Side-chain swaps in a minibinder against dihydroneopterin aldolase

The target, 7,8-dihydroneopterin aldolase from Propionibacterium: MAVAPESGFVVVRLSGISAIGHHGVLAHEKTNGQPFVVDISMLVAEPVSDELSQTVDYSKAARVAAGIIESAPVNLIETLAGRIAEACLGLSRVREVEVTVHKPHAPIEFRFDDVSATVHRRAS

The starting binder, 65 residues long: MDELERRMLEVIRRIREAPGYNPVVEEYARAALQRYRNGYISRKAMELNIRYAGNLAERAERAPQ

A model of the two together, with the target as the first chain:
Amino acid sequence: MAVAPESGFVVVRLSGISAIGHHGVLAHEKTNGQPFVVDISMLVAEPVSDELSQTVDYSKAARVAAGIIESAPVNLIETLAGRIAEACLGLSRVREVEVTVHKPHAPIEFRFDDVSATVHRRAS
Amino acid sequence: MDELERRMLEVIRRIREAPGYNPVVEEYARAALQRYRNGYISRKAMELNIRYAGNLAERAERAPQ
């Protein structure tokens, strides 16, 4: 379920990537927007030398995630998480990814702390 | 006023003063504060919302002029 370390691999994690998006099924969500927050865990090959070319570009991963949040609206945070996960798999050296999208301002009429969706994808 | 409320009010000040001011970000931060005050979210959730609002404030502060 969660991305786990494997021999010869490391997990690179980004937490709390925050941006304003217009995702959701309600008209006011699409019009007004709200914050979305992304956590990303990526399984990448362990560096064989201490060089930037030997690791994933996590600055690019963050920009990709924020860009997808800021792009054309979708209805479900599951869809958003899937799109971010597929984009992250396209980054060099990423074998496996787990993406969680949080919607902390979800319009739910209950006492609650958060709403999130998590997807897991592997490179083939 | 407790510490978490003070911290969020400081984040709200940063949001309002940022060159990239976005009223949606301010509305979120104020709504989170109100929900915390009313017991709709826990202290742990409020700490996360302060960090999220802080991340959004930082992006607004770094916005191009």

The site spanned target strands carrying Ser18, Ala19, Ile20, Pro35 and Val37, with helical Glu70 at one edge and loop residues Pro104, His105 and Phe110 to Asp113 at another. The binder faced it with its second and third helices and the loop between them. All structures and binding outcomes here were computed, and none was measured. Each candidate was built on and compared with the incumbent, the best design up to that point.

1. With p.Tyr28His/p.Tyr40Phe, predicted affinity was essentially unchanged. Binder Tyr28, on helix 2, had packed against target Pro35, Pro104 and His105. Histidine gave up Pro104 but reached Gln34 and hydrogen-bonded to His105 and the Gly33 backbone. Binder position 40 only grazed the target with either ring. Elsewhere, binder Asn49 gained a hydrogen bond to target His105, while binder Leu56 lost target Ile20. Gains and losses may have cancelled, and the starting design stayed.

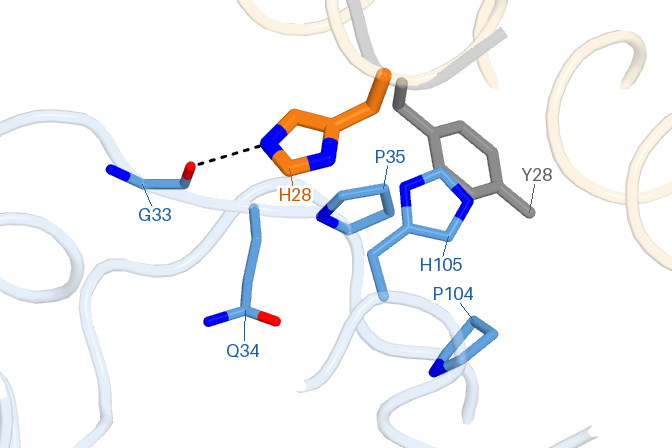
Binder p.Tyr28His beside target Gly33, Pro35 and His105, with the old side chain gray, the new one orange and target residues blue. Only one of the repeated predictions is pictured each time, with dashes for its possible hydrogen bonds; the discussion ignores those that don't recur across predictions.

2. The p.Asn22Thr/p.Tyr28Phe candidate was predicted to bind far better. Binder Phe28 packed on the same target residues as tyrosine had: Pro35, Pro104 and His105. Loop residue Asn22 had brushed target Ile20, whereas threonine made no lasting contact. A ring without a hydroxyl might suit this largely nonpolar patch, but the contacts did not explain so large a gain, and neither swap was tested alone. Both were carried forward.

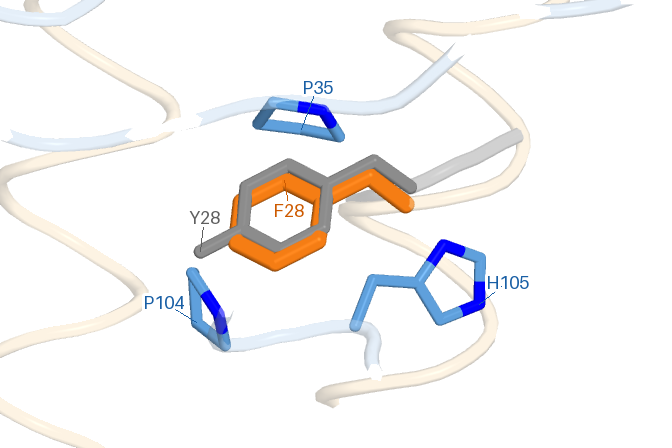
Binder p.Tyr28Phe with target Pro35, Pro104 and His105.

3. After p.Asn55Arg/p.Arg59Trp, predicted affinity fell sharply. On binder helix 3, Asn55 had hydrogen-bonded to the target Gly16 backbone, and Arg59 had bonded to the Ser18 backbone and formed a salt bridge with Glu70. The candidate could not be placed reliably, so its contacts were unknown. Tryptophan cannot form that salt bridge, which was one plausible cost.

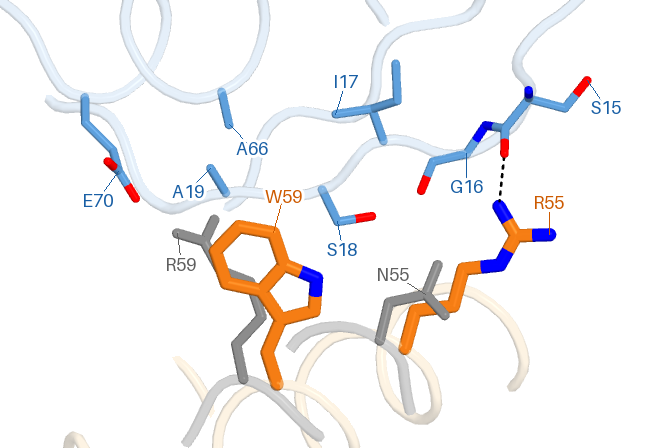
Binder p.Asn55Arg/p.Arg59Trp near target Gly16, Ser18 and Glu70.

4. Swapping in p.Phe28Leu/p.Ala31Lys gave a design predicted to bind much worse. No dependable binding mode emerged. Leucine lacks the flat face that binder Phe28 had offered the target's prolines and His105. Lysine also put a long, charged side chain where binder Ala31 had only skimmed that histidine. Either could have been responsible.

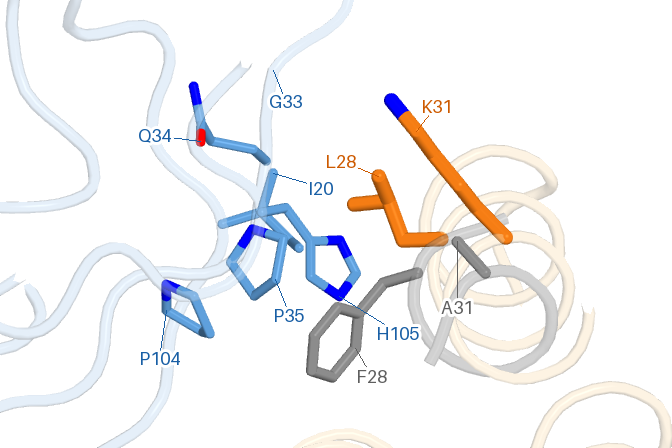
Binder p.Phe28Leu/p.Ala31Lys near target Pro35, Pro104 and His105.

5. For p.Phe28Ile/p.Gly39Asn/p.Arg59His, predicted affinity dropped steeply. The model settled on no clear arrangement. The swaps removed the binder's ring at 28 and its salt-bridging arginine, and replaced the loop glycine whose backbone had bonded to target Arg111. Glycine allows backbone angles that most residues resist, so the loop's shape may have suffered too.

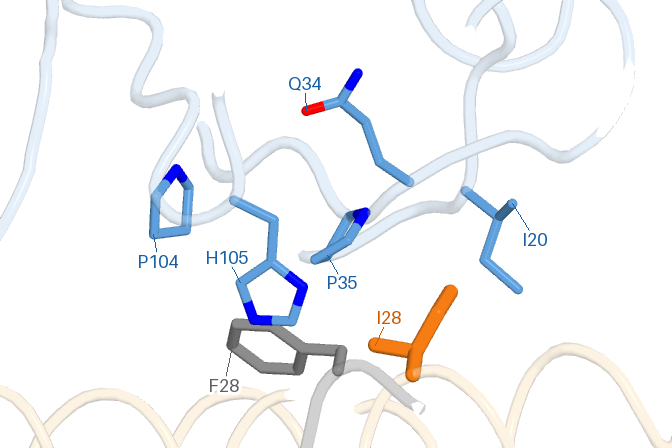
Binder p.Phe28Ile near target Pro35, Pro104 and His105.

6. The pair p.Ala45Leu/p.Leu56Phe was predicted to bind far worse. Both positions lay on binder helix 3, where Ala45 had rested against target Asp113 and Leu56 had covered target Ser18, Ala19, Ile20 and Pro35. Enlarging both might have crowded the interface, though the complex was too uncertain to show it.

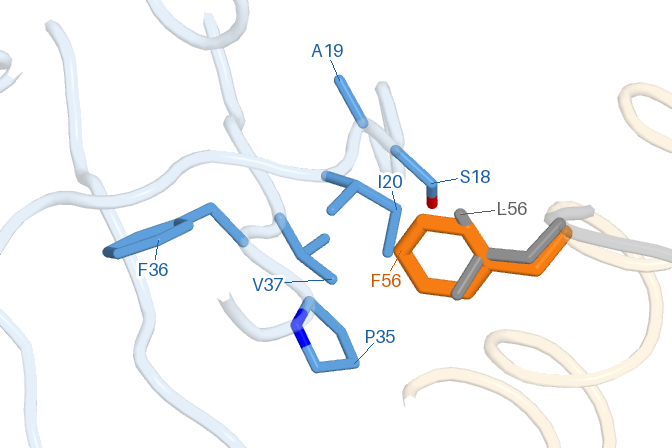
Binder p.Leu56Phe by target Ser18, Ala19, Ile20 and Pro35.

7. A large fall in predicted affinity followed p.Val24Phe/p.Arg59Ser. Binder Val24, on helix 2, had packed on target Ile20, where a phenyl ring may have been too bulky. Serine at 59 was short and uncharged, unable to replace the bridge to target Glu70. With no trustworthy placement, both explanations remained guesses.

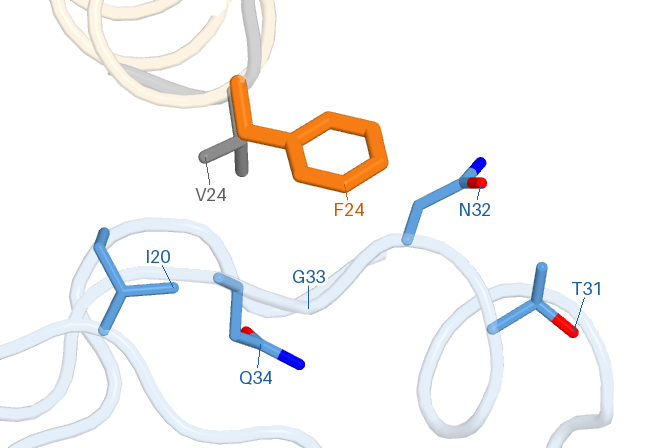
Binder p.Val24Phe, laid onto the earlier design's pose, near target Ile20, Asn32 and Gly33.

8. With p.Arg16Glu/p.Tyr40Met, predicted affinity rose. Binder position 16, on helix 1, had no persistent target contact before or after. In the incumbent's loop, Tyr40 had by now packed on target Arg111 and made a backbone-to-backbone hydrogen bond with Phe112, and methionine kept both. Its flexible chain may have fitted better along the arginine's hydrocarbon stem, or the charge reversal at 16 may have helped indirectly; the contacts could not decide. This became the incumbent.

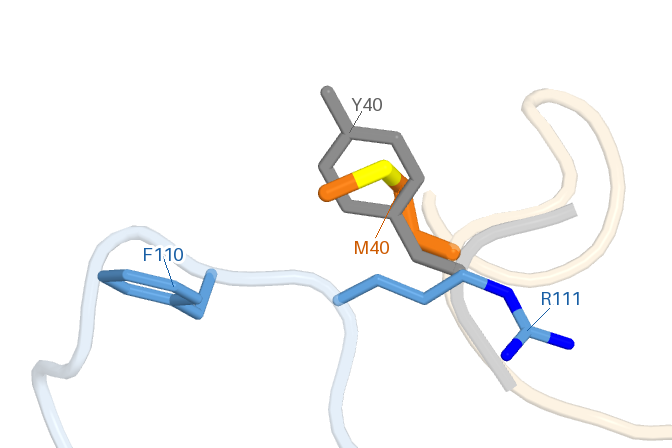
Binder p.Tyr40Met beside target Phe110 and Arg111.

9. The p.Met40Asp/p.Leu56Phe candidate was predicted to bind much worse. Binder Asp40 retained the backbone bond to target Phe112 but lost the packing on Arg111, and formed no salt bridge in exchange. Binder Phe56 touched the same target residues as leucine. The visible loss was therefore at 40, although a poorer fit of the ring at 56 could not be excluded.

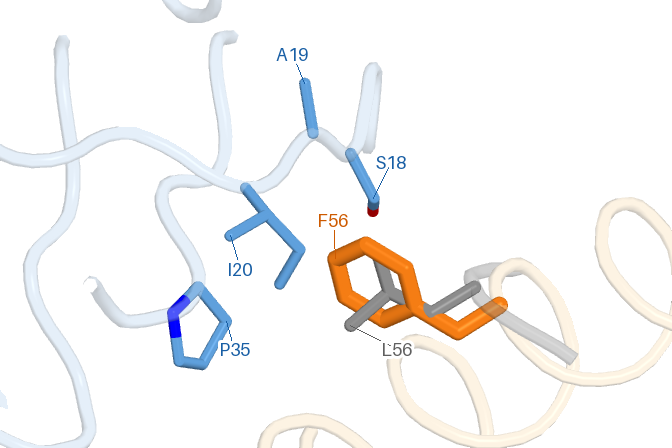
Binder p.Leu56Phe against target Ser18, Ala19, Ile20 and Pro35.

10. Predicted affinity fell heavily with p.Ala31Lys/p.Arg35Asn/p.Leu56Arg. Binder Arg35, on helix 2, had packed on target Phe112 and bonded to its backbone, a reach that asparagine probably lacked. Arginine at 56 brought charge to the mostly nonpolar patch around target Ile20, and lysine again replaced the small Ala31. The candidate found no convincing position on the target, so the causes stayed unresolved.

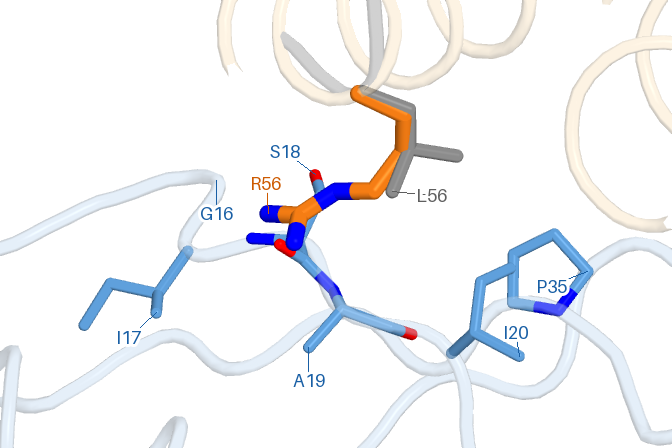
Binder p.Leu56Arg, overlaid on the earlier design's pose, near target Ser18, Ile20 and Pro35.

11. Combining p.Glu27Asn/p.Phe28Val/p.Ala45Ile gave a design predicted to bind far worse. Its placement was uncertain. Binder Glu27 had made no stable target contact, leaving the lost ring at 28 and the added bulk beside target Asp113 as likelier causes. Valine and isoleucine, both branched close to the backbone, also favor helices less than alanine does.

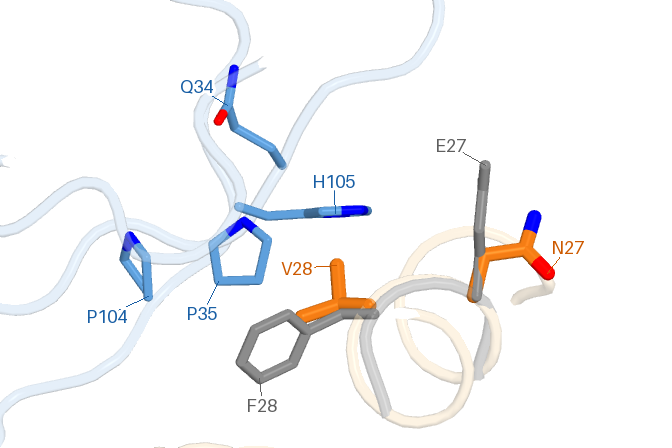
Binder p.Glu27Asn/p.Phe28Val, set on the earlier design's pose, near target Pro35, Pro104 and His105.

12. With p.Met40Asn/p.Ser42Val, predicted affinity fell a long way. Binder Ser42 had hydrogen-bonded to target Asp113 through both backbone and side chain, while valine, lacking a hydroxyl, merely brushed it. Binder Asn40 kept neither the packing on target Arg111 nor the backbone bond to Phe112. The binder's loop seemed to have loosened its hold at both positions.

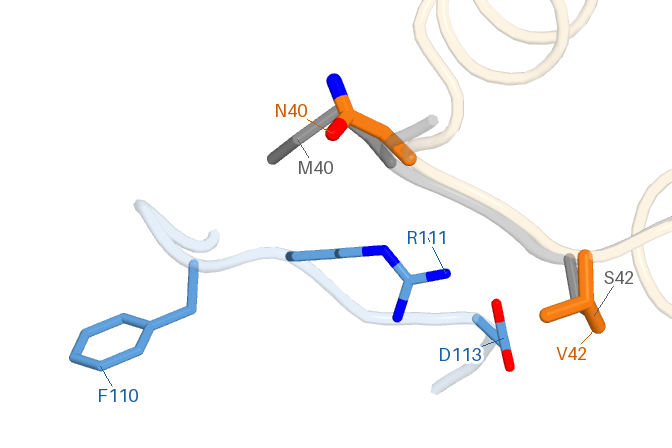
Binder p.Met40Asn/p.Ser42Val with target Phe110, Arg111 and Asp113.

13. The triple p.Asn49Arg/p.Tyr52Leu/p.Ala57Leu was predicted to bind better. On binder helix 3, Asn49 had only grazed target Pro104, but the longer arginine hydrogen-bonded to the backbones of Pro104 and Asp113. Binder Tyr52 had packed on target Val37 and Pro104; leucine covered Pro35 and Val37, perhaps leaving room for the arginine. Position 57 stayed clear of the target. Binder Arg35 also gained a bond to the target Phe110 backbone, while binder Val25, Phe28 and Asn55 lost target Ile20, Pro104 and Gly16, respectively. The new backbone bonds may have outweighed those losses, and all three swaps were kept.

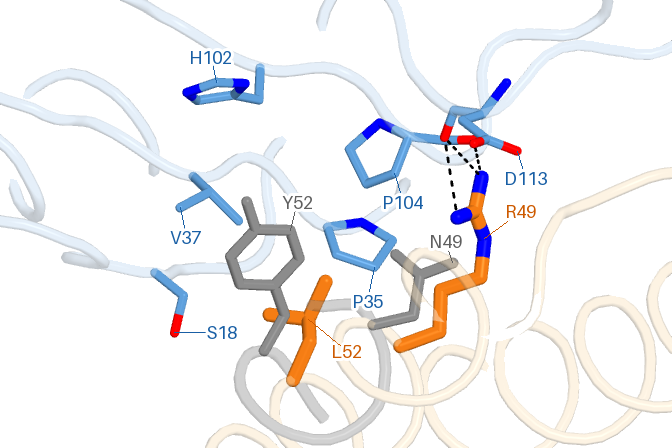
Binder p.Asn49Arg/p.Tyr52Leu among target Pro35, Val37, Pro104 and Asp113.

14. After p.Arg49Ala/p.Leu52Gln, predicted affinity plunged. No credible complex was obtained. Alanine could not supply binder Arg49's hydrogen bonds, and glutamine put a polar amide where binder Leu52 had met nonpolar target Pro35 and Val37. The drop fitted a role for either residue, or both.

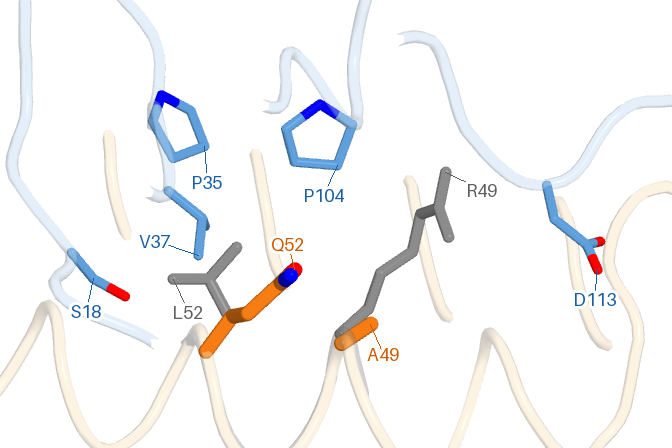
Binder p.Arg49Ala/p.Leu52Gln near target Pro35, Val37, Pro104 and Asp113.

15. The p.Ala45Ile/p.Arg49Leu design was predicted to bind much worse. It too lacked a reliable placement. Leucine at binder position 49 had no side-chain donor for the target's Pro104 and Asp113 backbones, and isoleucine at 45 may again have crowded Asp113.

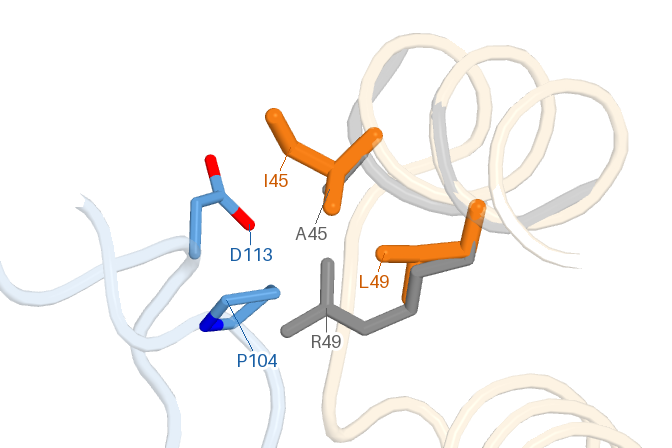
Binder p.Ala45Ile/p.Arg49Leu by target Pro104 and Asp113.

16. With p.Met40Glu/p.Leu56Phe, predicted affinity fell. Binder Met40 had been packing on target Phe110 as well as Arg111; glutamate kept only the backbone bond to Phe112. Binder Phe56 again matched leucine's contacts. Binder Arg35 lost its bond to target Phe110, and binder Arg59 gained one to target Ser18 but lost the Glu70 salt bridge. As with aspartate, an acid near target Arg111 appeared not to replace nonpolar packing, though both acids came paired with Phe56.

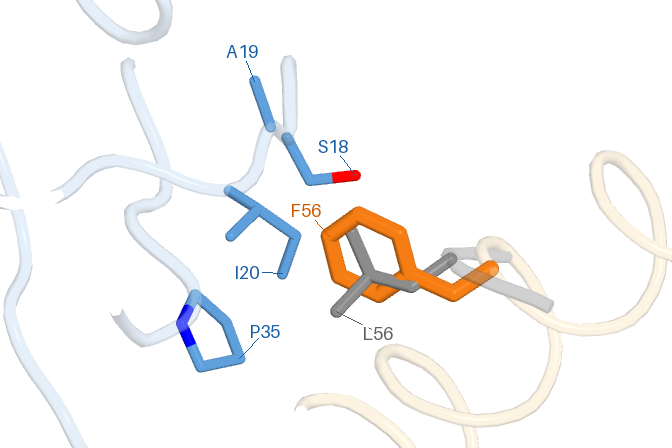
Binder p.Leu56Phe next to target Ser18, Ala19, Ile20 and Pro35.

The best design overall was candidate 13, predicted to bind far better than the start through a confidently modelled interface. It carried p.Arg16Glu/p.Asn22Thr/p.Tyr28Phe/p.Tyr40Met/p.Asn49Arg/p.Tyr52Leu/p.Ala57Leu.

Its sequence: MDELERRMLEVIRRIEEAPGYTPVVEEFARAALQRYRNGMISRKAMELRIRLAGNLLERAERAPQ

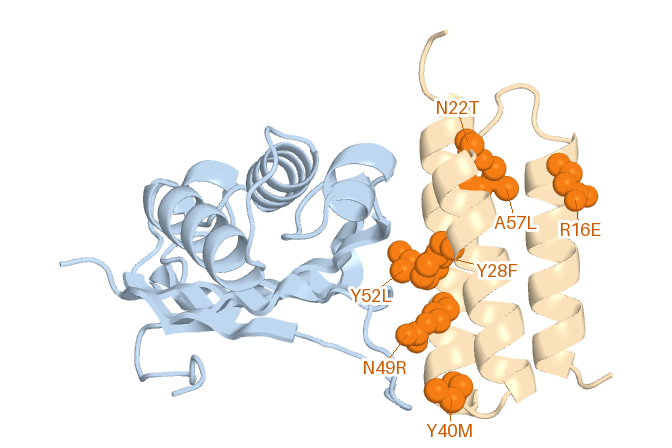
The whole final complex, with the target pale blue, the binder pale orange and side chains that differ from the start as orange spheres.

The predictions favored a nonpolar core: binder Val24, Leu52 and Leu56 over the target's Ile20, Pro35 and Val37, and a ring at binder position 28, phenylalanine in the best design, against target Pro35 and His105. Along the target's loops, they favored binder Arg35 and Arg49 reaching backbone oxygens, Gly39 and Met40 lying along Arg111, and Ser42 and a small Ala45 at Asp113. Binder Arg59 secured the other edge through target Glu70.

The predictions disfavored candidates with aliphatic residues at binder position 28, acids or asparagine at 40, extra bulk at 24, 31, 45 or 56, or replacements for the interface arginines. Since every swap came with others, these preferences were inferred from combinations, and none was established for a single residue.